User: The target is the uncharacterized protein YML108W from Saccharomyces cerevisiae.

Target sequence: SKSNTYRMLVLLEDDTKINKEDEKFLKGKPGKMHEFVDELILPFNVDELDELNTWFDKFDAEICIPNEGHIKYEISSDGLIVLMLDKEIEEVVEKVKKFVEENN

Starting antibody Fv: VH: QVQLVQSGAEVKKPGASVKVSCKASGYTFTYYNIHWVRQAPGQGLEWMGYINPNSGDTKYAQNFQDRVTMTRDTSISTAYMELSRLRSDDTAVYYCAREWSYGGFGRGMDYWGQGTTVTVSS VL: DIVMSQSPSSLSASVGDRVTITCKSSQSLSSELGLQNYLAWYQQKPGKSPKLLIYWASFLQSGVPDRFSGSGSGTDFTLTISSLQPEDFATYYCQQSYDGVTFGQGTKLEIK

The two are predicted to dock like this:
């Protein structure tokens, strides 16, 4: 295929908590140490926006909402997703891998 | 099939309060923040705040902080906005809107209620 | 508060024209890693609720025609309609969600 498939880089952050009530943590924070954990290939391409939305609706419900305040991600339009977990939920990395494998 | 259905039009006197409801259907209510946005006649959109239906946490725009209360009842998938000490310049259409906000903040307000007209006159 | 300034305030154009509307924020809307920007575009017709067109500056909302596109980063953003259709005459708003929510003042697109 000539499709540009989305890929997810999984990173662990040292001291960042993500919480909507603590939105100040989303702004102007000094550089953070990140540990690269894995790269996961997702089952949709950059031009499949409906698939991206559907996949992330399920991902958010099963992974992100239960860990609200400890996990965040950013998505580029050119096929890159960066998922950041703090060290308090390091064990969730395996759940992410299983989710991706089961929803591929 | 996603719907946000708001309560009907209200006519109020200055000094009164109004409580507008927003009943959600066709999706999991607790996965989306509910925003309230108003629009005075001939004017643009003015954000009032949001509520996270899962936690009940709220964030209010500074202009409304001391007059607005946003609540929800998850058992009936309904959000509420109450605005107190009404003035004539509170006359506007009041909208509720949902926004996916977990994992990646701010996907935009993808579904809106039909709007509730609130008229404040003496 | 983050101020959102749209330009122009109103615009006249013909069916088939290419139209651009700009939006400038008083501070950067870029995400921590710079992969996305917390800016959305909405279309509103008289008597109707707003309709989401673009989120994260450049992501097209489901069901929105691909003649609509969004671009920009940081503080400067553009909504482009590549070939105007009769149903595109409306008022357009940009909206930041980096810190709270602020809407631009709107751009009214009228038929020439």

Expert: All structures and outcomes here are a structural model's predictions, plausible but not confirmed by measurement.

User: Numbering each chain sequentially, what does F to N at heavy position 105 do?

Expert: Heavy F105, in CDR-H3, rests against target K20. The swap is a predicted gain, and this variant becomes the parent sequence. The asparagine has no lasting target contact, so its own interactions do not explain the improvement.

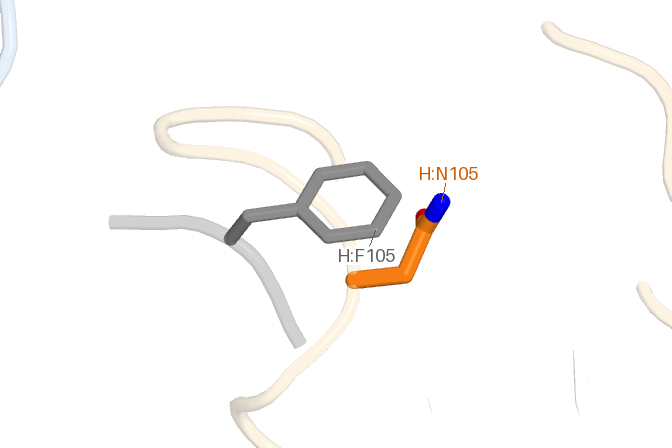
F to N at heavy position 105, with the old side chain (gray) overlaid on the pose of the new (orange) and no target residue (otherwise blue) near enough to draw. The close-ups each come from a single predicted structure, whose polar contacts are dashed; a bond that most other predictions lack is treated as absent in the text.

User: What about Y to K at heavy position 32?

Expert: Heavy Y32, in CDR-H1, has no stable partner on the target. The prediction is essentially unchanged, so the parent sequence stays. The lysine forms a salt bridge with target D57, but heavy R107 loses its bridge to that residue and heavy W100 lets go of target D60. These changes may cancel out.

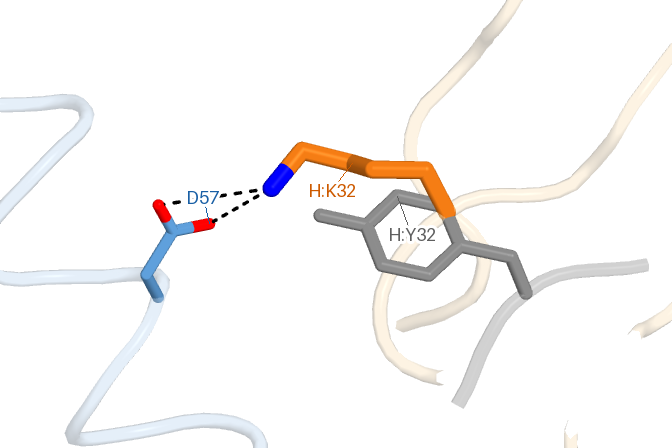
Y to K at heavy position 32, with target D57.

User: And Y to F at heavy position 102?

Expert: In the parent sequence, this CDR-H3 tyrosine lies against target C64, I65, I71 and Y73 and hydrogen-bonds to the backbone of target I71 and K72. The variant performs about equally in silico and is not kept. Phenylalanine contacts target D60 and I65, suggesting that the ring can serve without its hydroxyl.

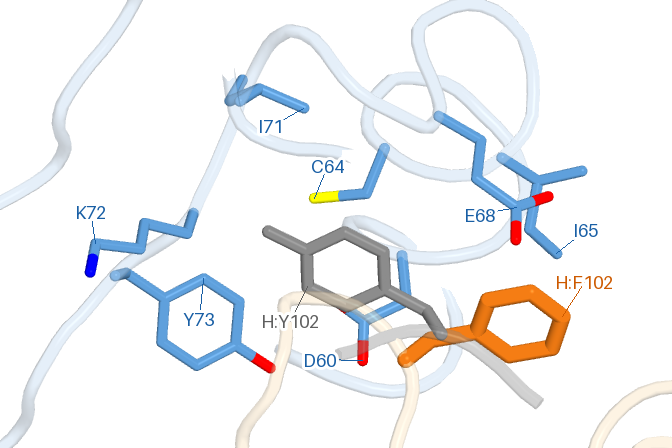
Y to F at heavy position 102, with target residues including D60, I65, I71 and K72.

User: How does L to W at light position 60 fare?

Expert: Light L60, in CDR-L2, only grazes target L49. This swap is expected to hurt and is dropped. Tryptophan settles against L49 and adds a backbone hydrogen bond to target N53, but neighboring light F59 loses target S76 and S77. The larger ring may disturb more useful packing than it supplies.

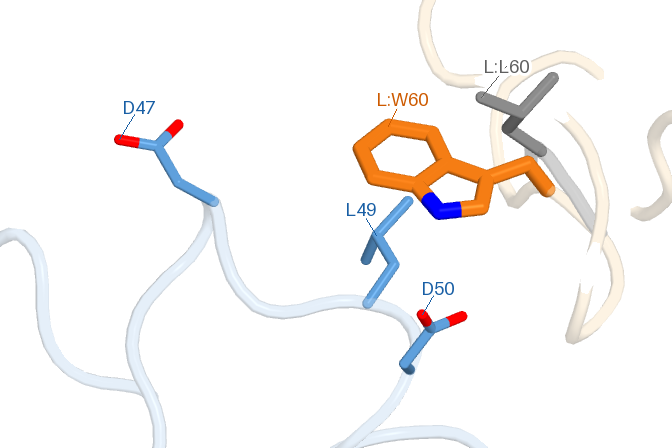
L to W at light position 60, with target D47, L49 and D50.

User: What if Y to F at heavy position 102 comes with N to F at heavy position 105?

Expert: Heavy Y102 touches the patch around target I65 and I71, while heavy N105 has no steady partner. There is no clear predicted change, and the parent sequence stands. Heavy F102 meets target I65 and E68, and heavy F105 brushes target K72. Restoring the ring at 105 has no evident cost here, so its effect may depend on its neighbors.

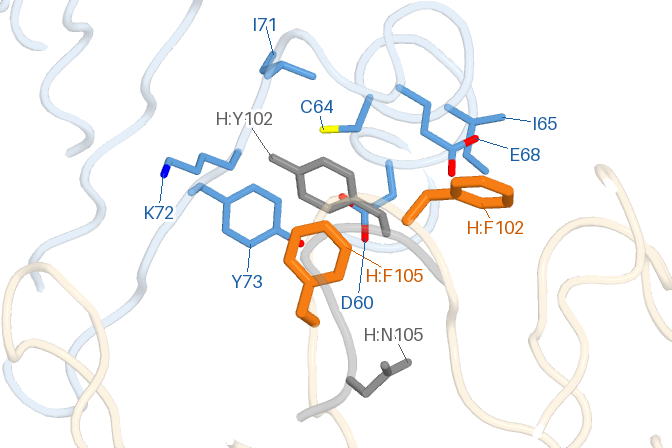
Y to F at heavy position 102 and N to F at 105, with target residues including I65, E68 and K72.

User: What about W to F at heavy position 100 with R to L at heavy position 107?

Expert: Both sit in CDR-H3. Heavy W100 contacts target D57, D60 and I65, hydrogen-bonding to D60, and heavy R107 forms salt bridges with both aspartates. The result is a large predicted loss, and neither swap is kept. The antibody can no longer be placed reliably. Removing a positive charge from this acidic helix is a plausible cause, though the swaps cannot be separated.

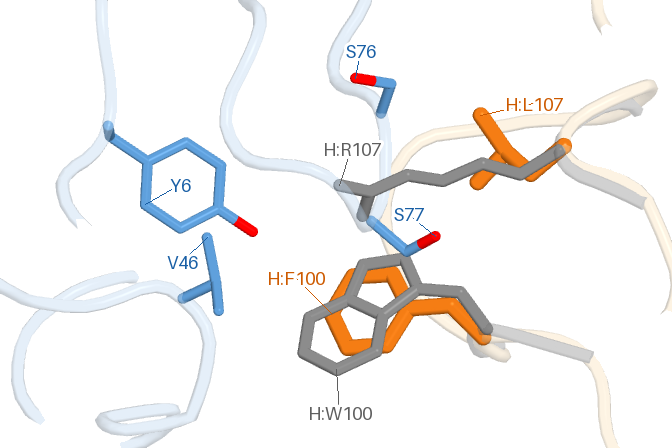
W to F at heavy position 100 and R to L at 107, with the old binder overlaid on the new pose beside target Y6, V46, S76 and S77.

User: And R to F at heavy position 107 with L to Y at light position 60?

Expert: Heavy R107 pairs with target D57 and D60, and light L60 skims target L49. This variant underperforms severely in silico and is discarded. Its pose is too uncertain to interpret. Both variants lacking the arginine fare this way, which points to its importance, although neither changes it alone.

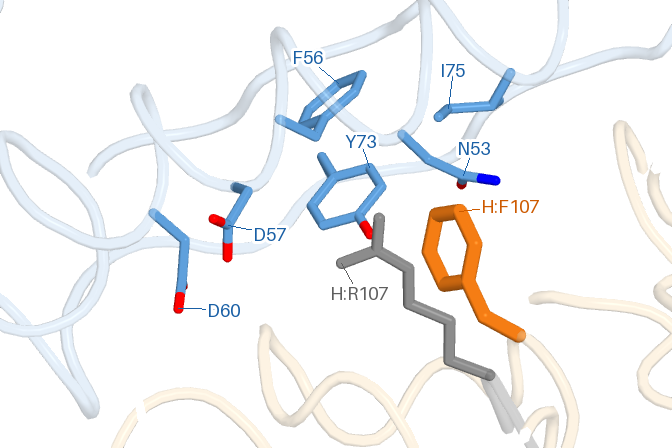
R to F at heavy position 107, with target residues including N53, D57 and D60.

User: What comes of Y to W at heavy position 102 plus L to V at light position 35?

Expert: Heavy Y102 occupies the patch around target I65. Light L35, in CDR-L1, covers target E74, S76, L80 and V82, with a backbone hydrogen bond to E74. The pair is expected to hurt and is left behind. Tryptophan reaches target D60, I65 and E68, and valine keeps the leucine's packing partners, but light positions 32, 33 and 35 all lose their backbone bonds to target E74. The branched valine may distort that loop, though tryptophan could also contribute.

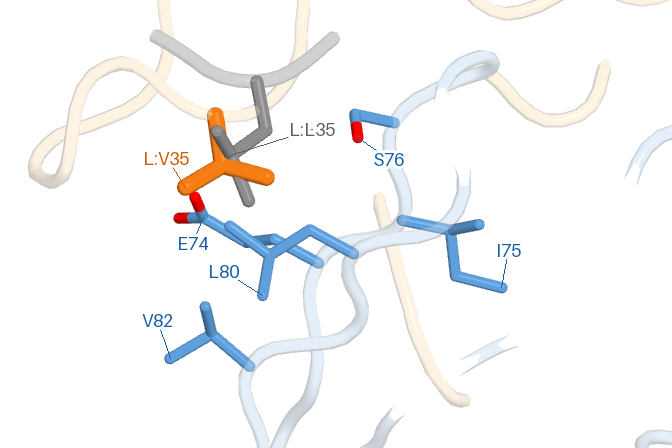
L to V at light position 35, with target E74, I75, S76, L80 and V82.

User: How about S to N at light position 62?

Expert: Light S62, in CDR-L2, hydrogen-bonds to target D50. The swap is predicted to be neutral and is not adopted. Asparagine bonds to and rests against target N53 instead, apparently an even trade of polar partners.

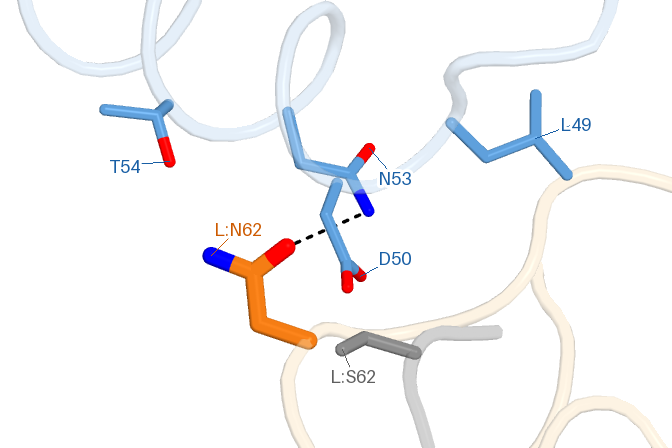
S to N at light position 62, with target L49, D50, N53 and T54.

User: And S to D at light position 58?

Expert: Light S58, also in CDR-L2, makes only glancing contact with target S77. The variant outperforms the parent sequence in silico and replaces it. Aspartate hydrogen-bonds to S77, probably because its carboxylate reaches farther than serine's hydroxyl. The gain comes even though heavy R107 loses its bridge to target D60.

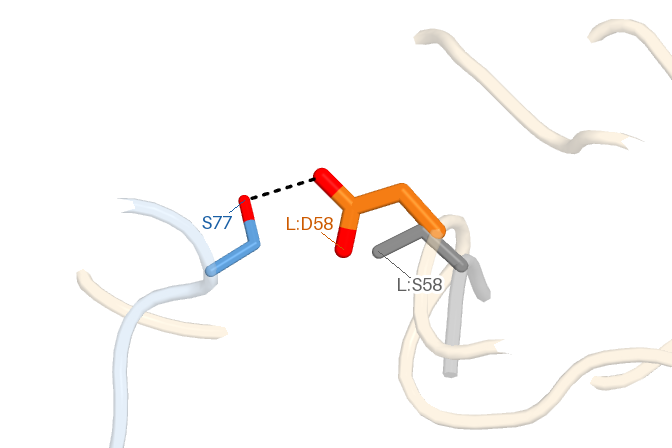
S to D at light position 58, with target S77.

User: What does Y to K at heavy position 32 do alongside S to G at heavy position 101?

Expert: Heavy Y32 now grazes target D57, and heavy S101, in CDR-H3, has no regular contact. Together they give a slight predicted gain, and both carry forward. Lysine takes over the D57 salt bridge from heavy R107, while glycine just reaches target D60. Heavy Y102 adds contacts with target C64 and the backbone of G69. Glycine may let the loop settle differently, but neither swap is tried alone on this parent sequence.

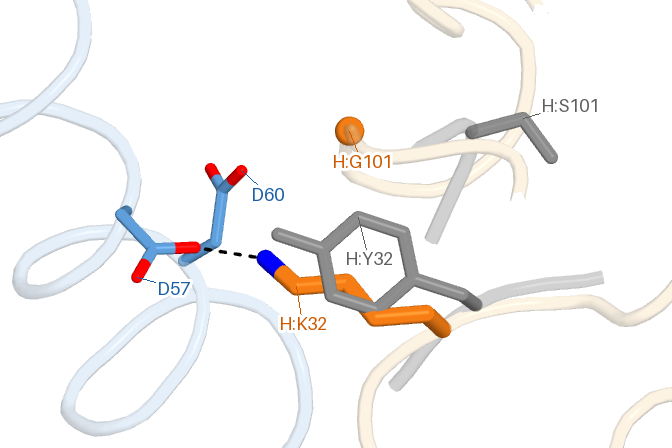
Y to K at heavy position 32 and S to G at 101, with target D57 and D60.

User: What about W to A at heavy position 100?

Expert: Heavy W100 at this point leans on target N53 and D57. The swap is expected to help and joins the parent sequence. Alanine has no persistent target contact, but heavy R107 now packs against N53 and regains its D57 salt bridge. Heavy Y102 trades its bonds to the target backbone for one to target E68. Removing the bulky ring likely gives the arginine room at the helix.

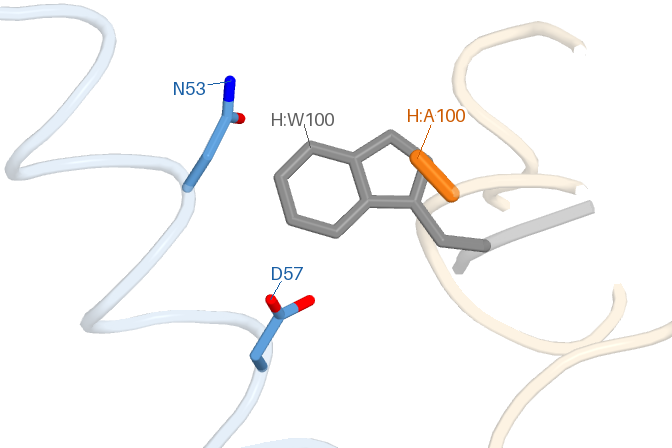
W to A at heavy position 100, with target N53 and D57.

User: And N to G at heavy position 105?

Expert: Heavy N105 now touches target Y73 and hydrogen-bonds to its backbone. The variant comes out level in silico, so asparagine stays. Glycine gives up those contacts, but the backbones of heavy Y102 and G103 gain bonds to target D60, which may compensate.

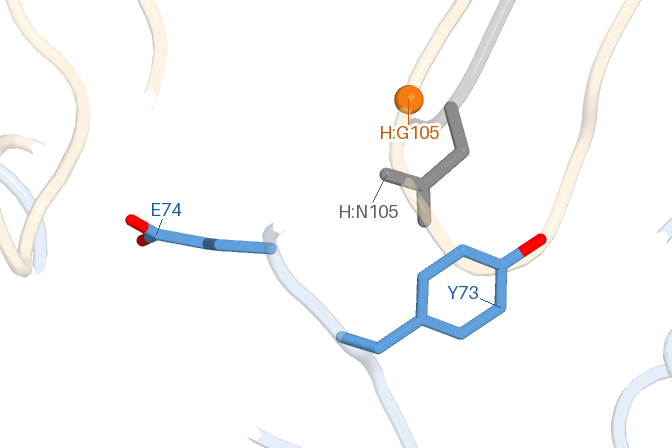
N to G at heavy position 105, with target Y73 and E74.

User: What happens with S to H at light position 31 and S to F at light position 62?

Expert: Light S31, in CDR-L1, packs against and hydrogen-bonds to target E74, while light S62 bonds to target D50. The predicted loss is large, and both serines remain. Histidine only skims target K29 and E74, and phenylalanine lies against D50 without a hydrogen bond. Both carboxylates probably prefer a compact donor, though each swap's share is unknown.

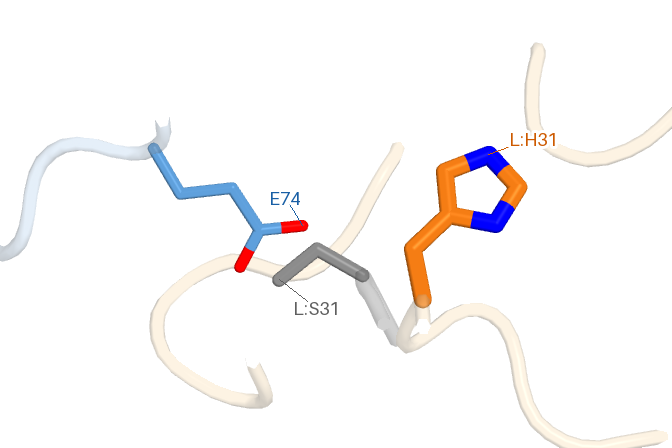
S to H at light position 31, with target E74.

User: How about N to Y at heavy position 33 with S to L at light position 30?

Expert: Neither residue, in CDR-H1 and CDR-L1 respectively, holds a target contact. The swaps are expected to make little difference and are not kept. Tyrosine brushes target E23 and E68, and leucine brushes target G28, perhaps too lightly to matter.

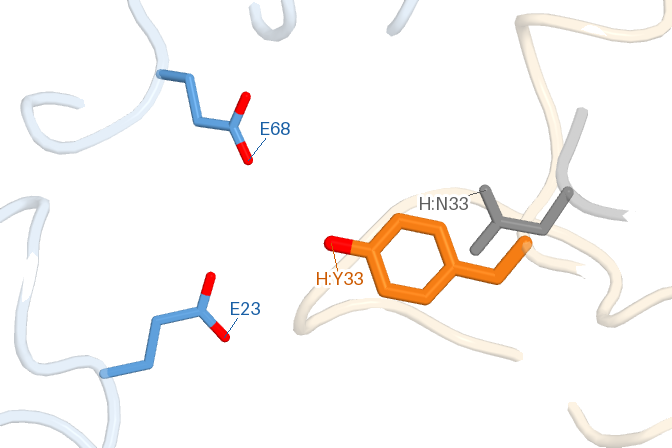
N to Y at heavy position 33, with target E23 and E68.

User: And K to N at heavy position 32 with D to S at light position 58?

Expert: Heavy K32 forms a salt bridge with target D57, and light D58 hydrogen-bonds to target S77. This variant underperforms in silico, leaving the parent sequence in place. Neither replacement keeps a steady contact. That fits the earlier gain from light D58, although the lysine's contribution is not isolated.

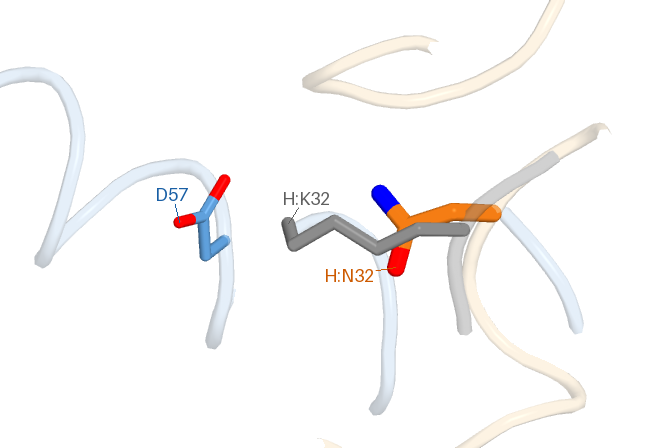
K to N at heavy position 32, with target D57.

User: What about G to Y at heavy position 101 with W to I at light position 56?

Expert: Heavy G101 lightly touches target D57 and D60, and light W56, in CDR-L2, rests on target I75. The combination is a predicted loss and is set aside. Tyrosine reaches target I65 as heavy Y31 loses it, isoleucine scarcely reaches I75, and heavy R107 loses its hydrogen bond to target N53. Crowding in CDR-H3, thinner packing on I75, or both may be responsible.

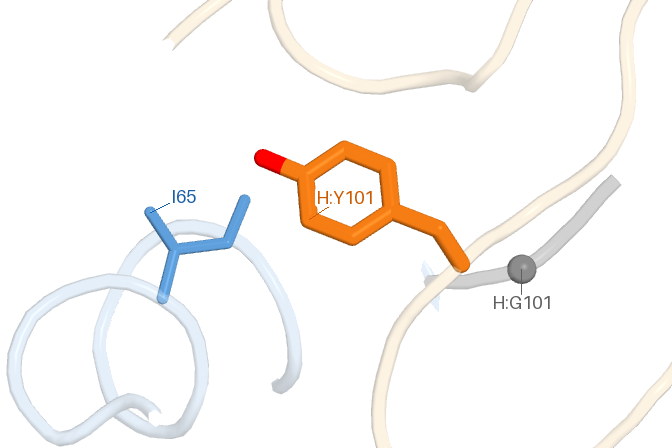
G to Y at heavy position 101, with the old binder overlaid on the new pose beside target I65.

User: Which design is best overall?

Expert: It is the current parent sequence: VH: QVQLVQSGAEVKKPGASVKVSCKASGYTFTYKNIHWVRQAPGQGLEWMGYINPNSGDTKYAQNFQDRVTMTRDTSISTAYMELSRLRSDDTAVYYCAREAGYGGNGRGMDYWGQGTTVTVSS VL: DIVMSQSPSSLSASVGDRVTITCKSSQSLSSELGLQNYLAWYQQKPGKSPKLLIYWADFLQSGVPDRFSGSGSGTDFTLTISSLQPEDFATYYCQQSYDGVTFGQGTKLEIK

Its heavy chain carries Y to K at position 32, W to A at 100, S to G at 101 and F to N at 105, and its light chain carries S to D at 58. It far outperforms the starting antibody in silico, with a confidently predicted interface.

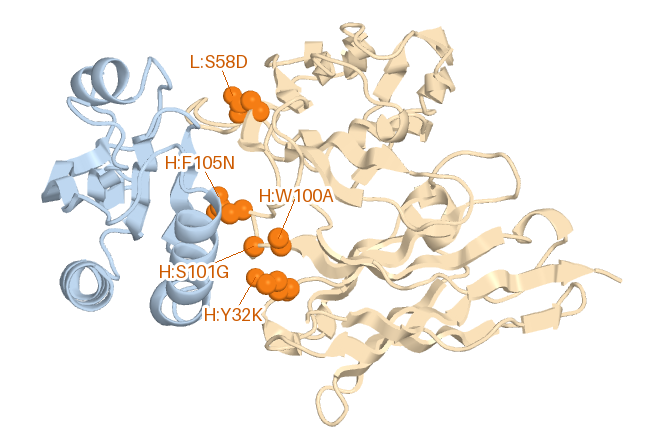
The whole final complex, with the target pale blue, the binder pale orange and side chains that differ from the start as orange spheres.

User: So what does this target want from a binder?

Expert: The predictions favor positive charge facing the acidic helix around target D57, chiefly arginine at heavy 107, with weaker evidence for lysine at heavy 32. Small residues at heavy 100, and possibly 101, appear to leave room for it. Tyrosine or phenylalanine at heavy 102 covers target I65, and heavy 105 accepts asparagine or glycine.

On the light chain, they favor S31 and the CDR-L1 backbone bonding to target E74, with L33 and L35 covering the hydrophobic strand surface around target V82. Aromatic light W56 and F59 cover target I75, aspartate at light 58 reaches target S77, and a small polar residue at light 62 meets target D50 or N53.

They disfavor tryptophan at light 60. Judging from paired swaps, they also argue against making heavy 107 hydrophobic, shrinking light L35 or W56, and putting rings at light 31 and 62. A new contact seems worthwhile only when it does not displace more useful ones nearby.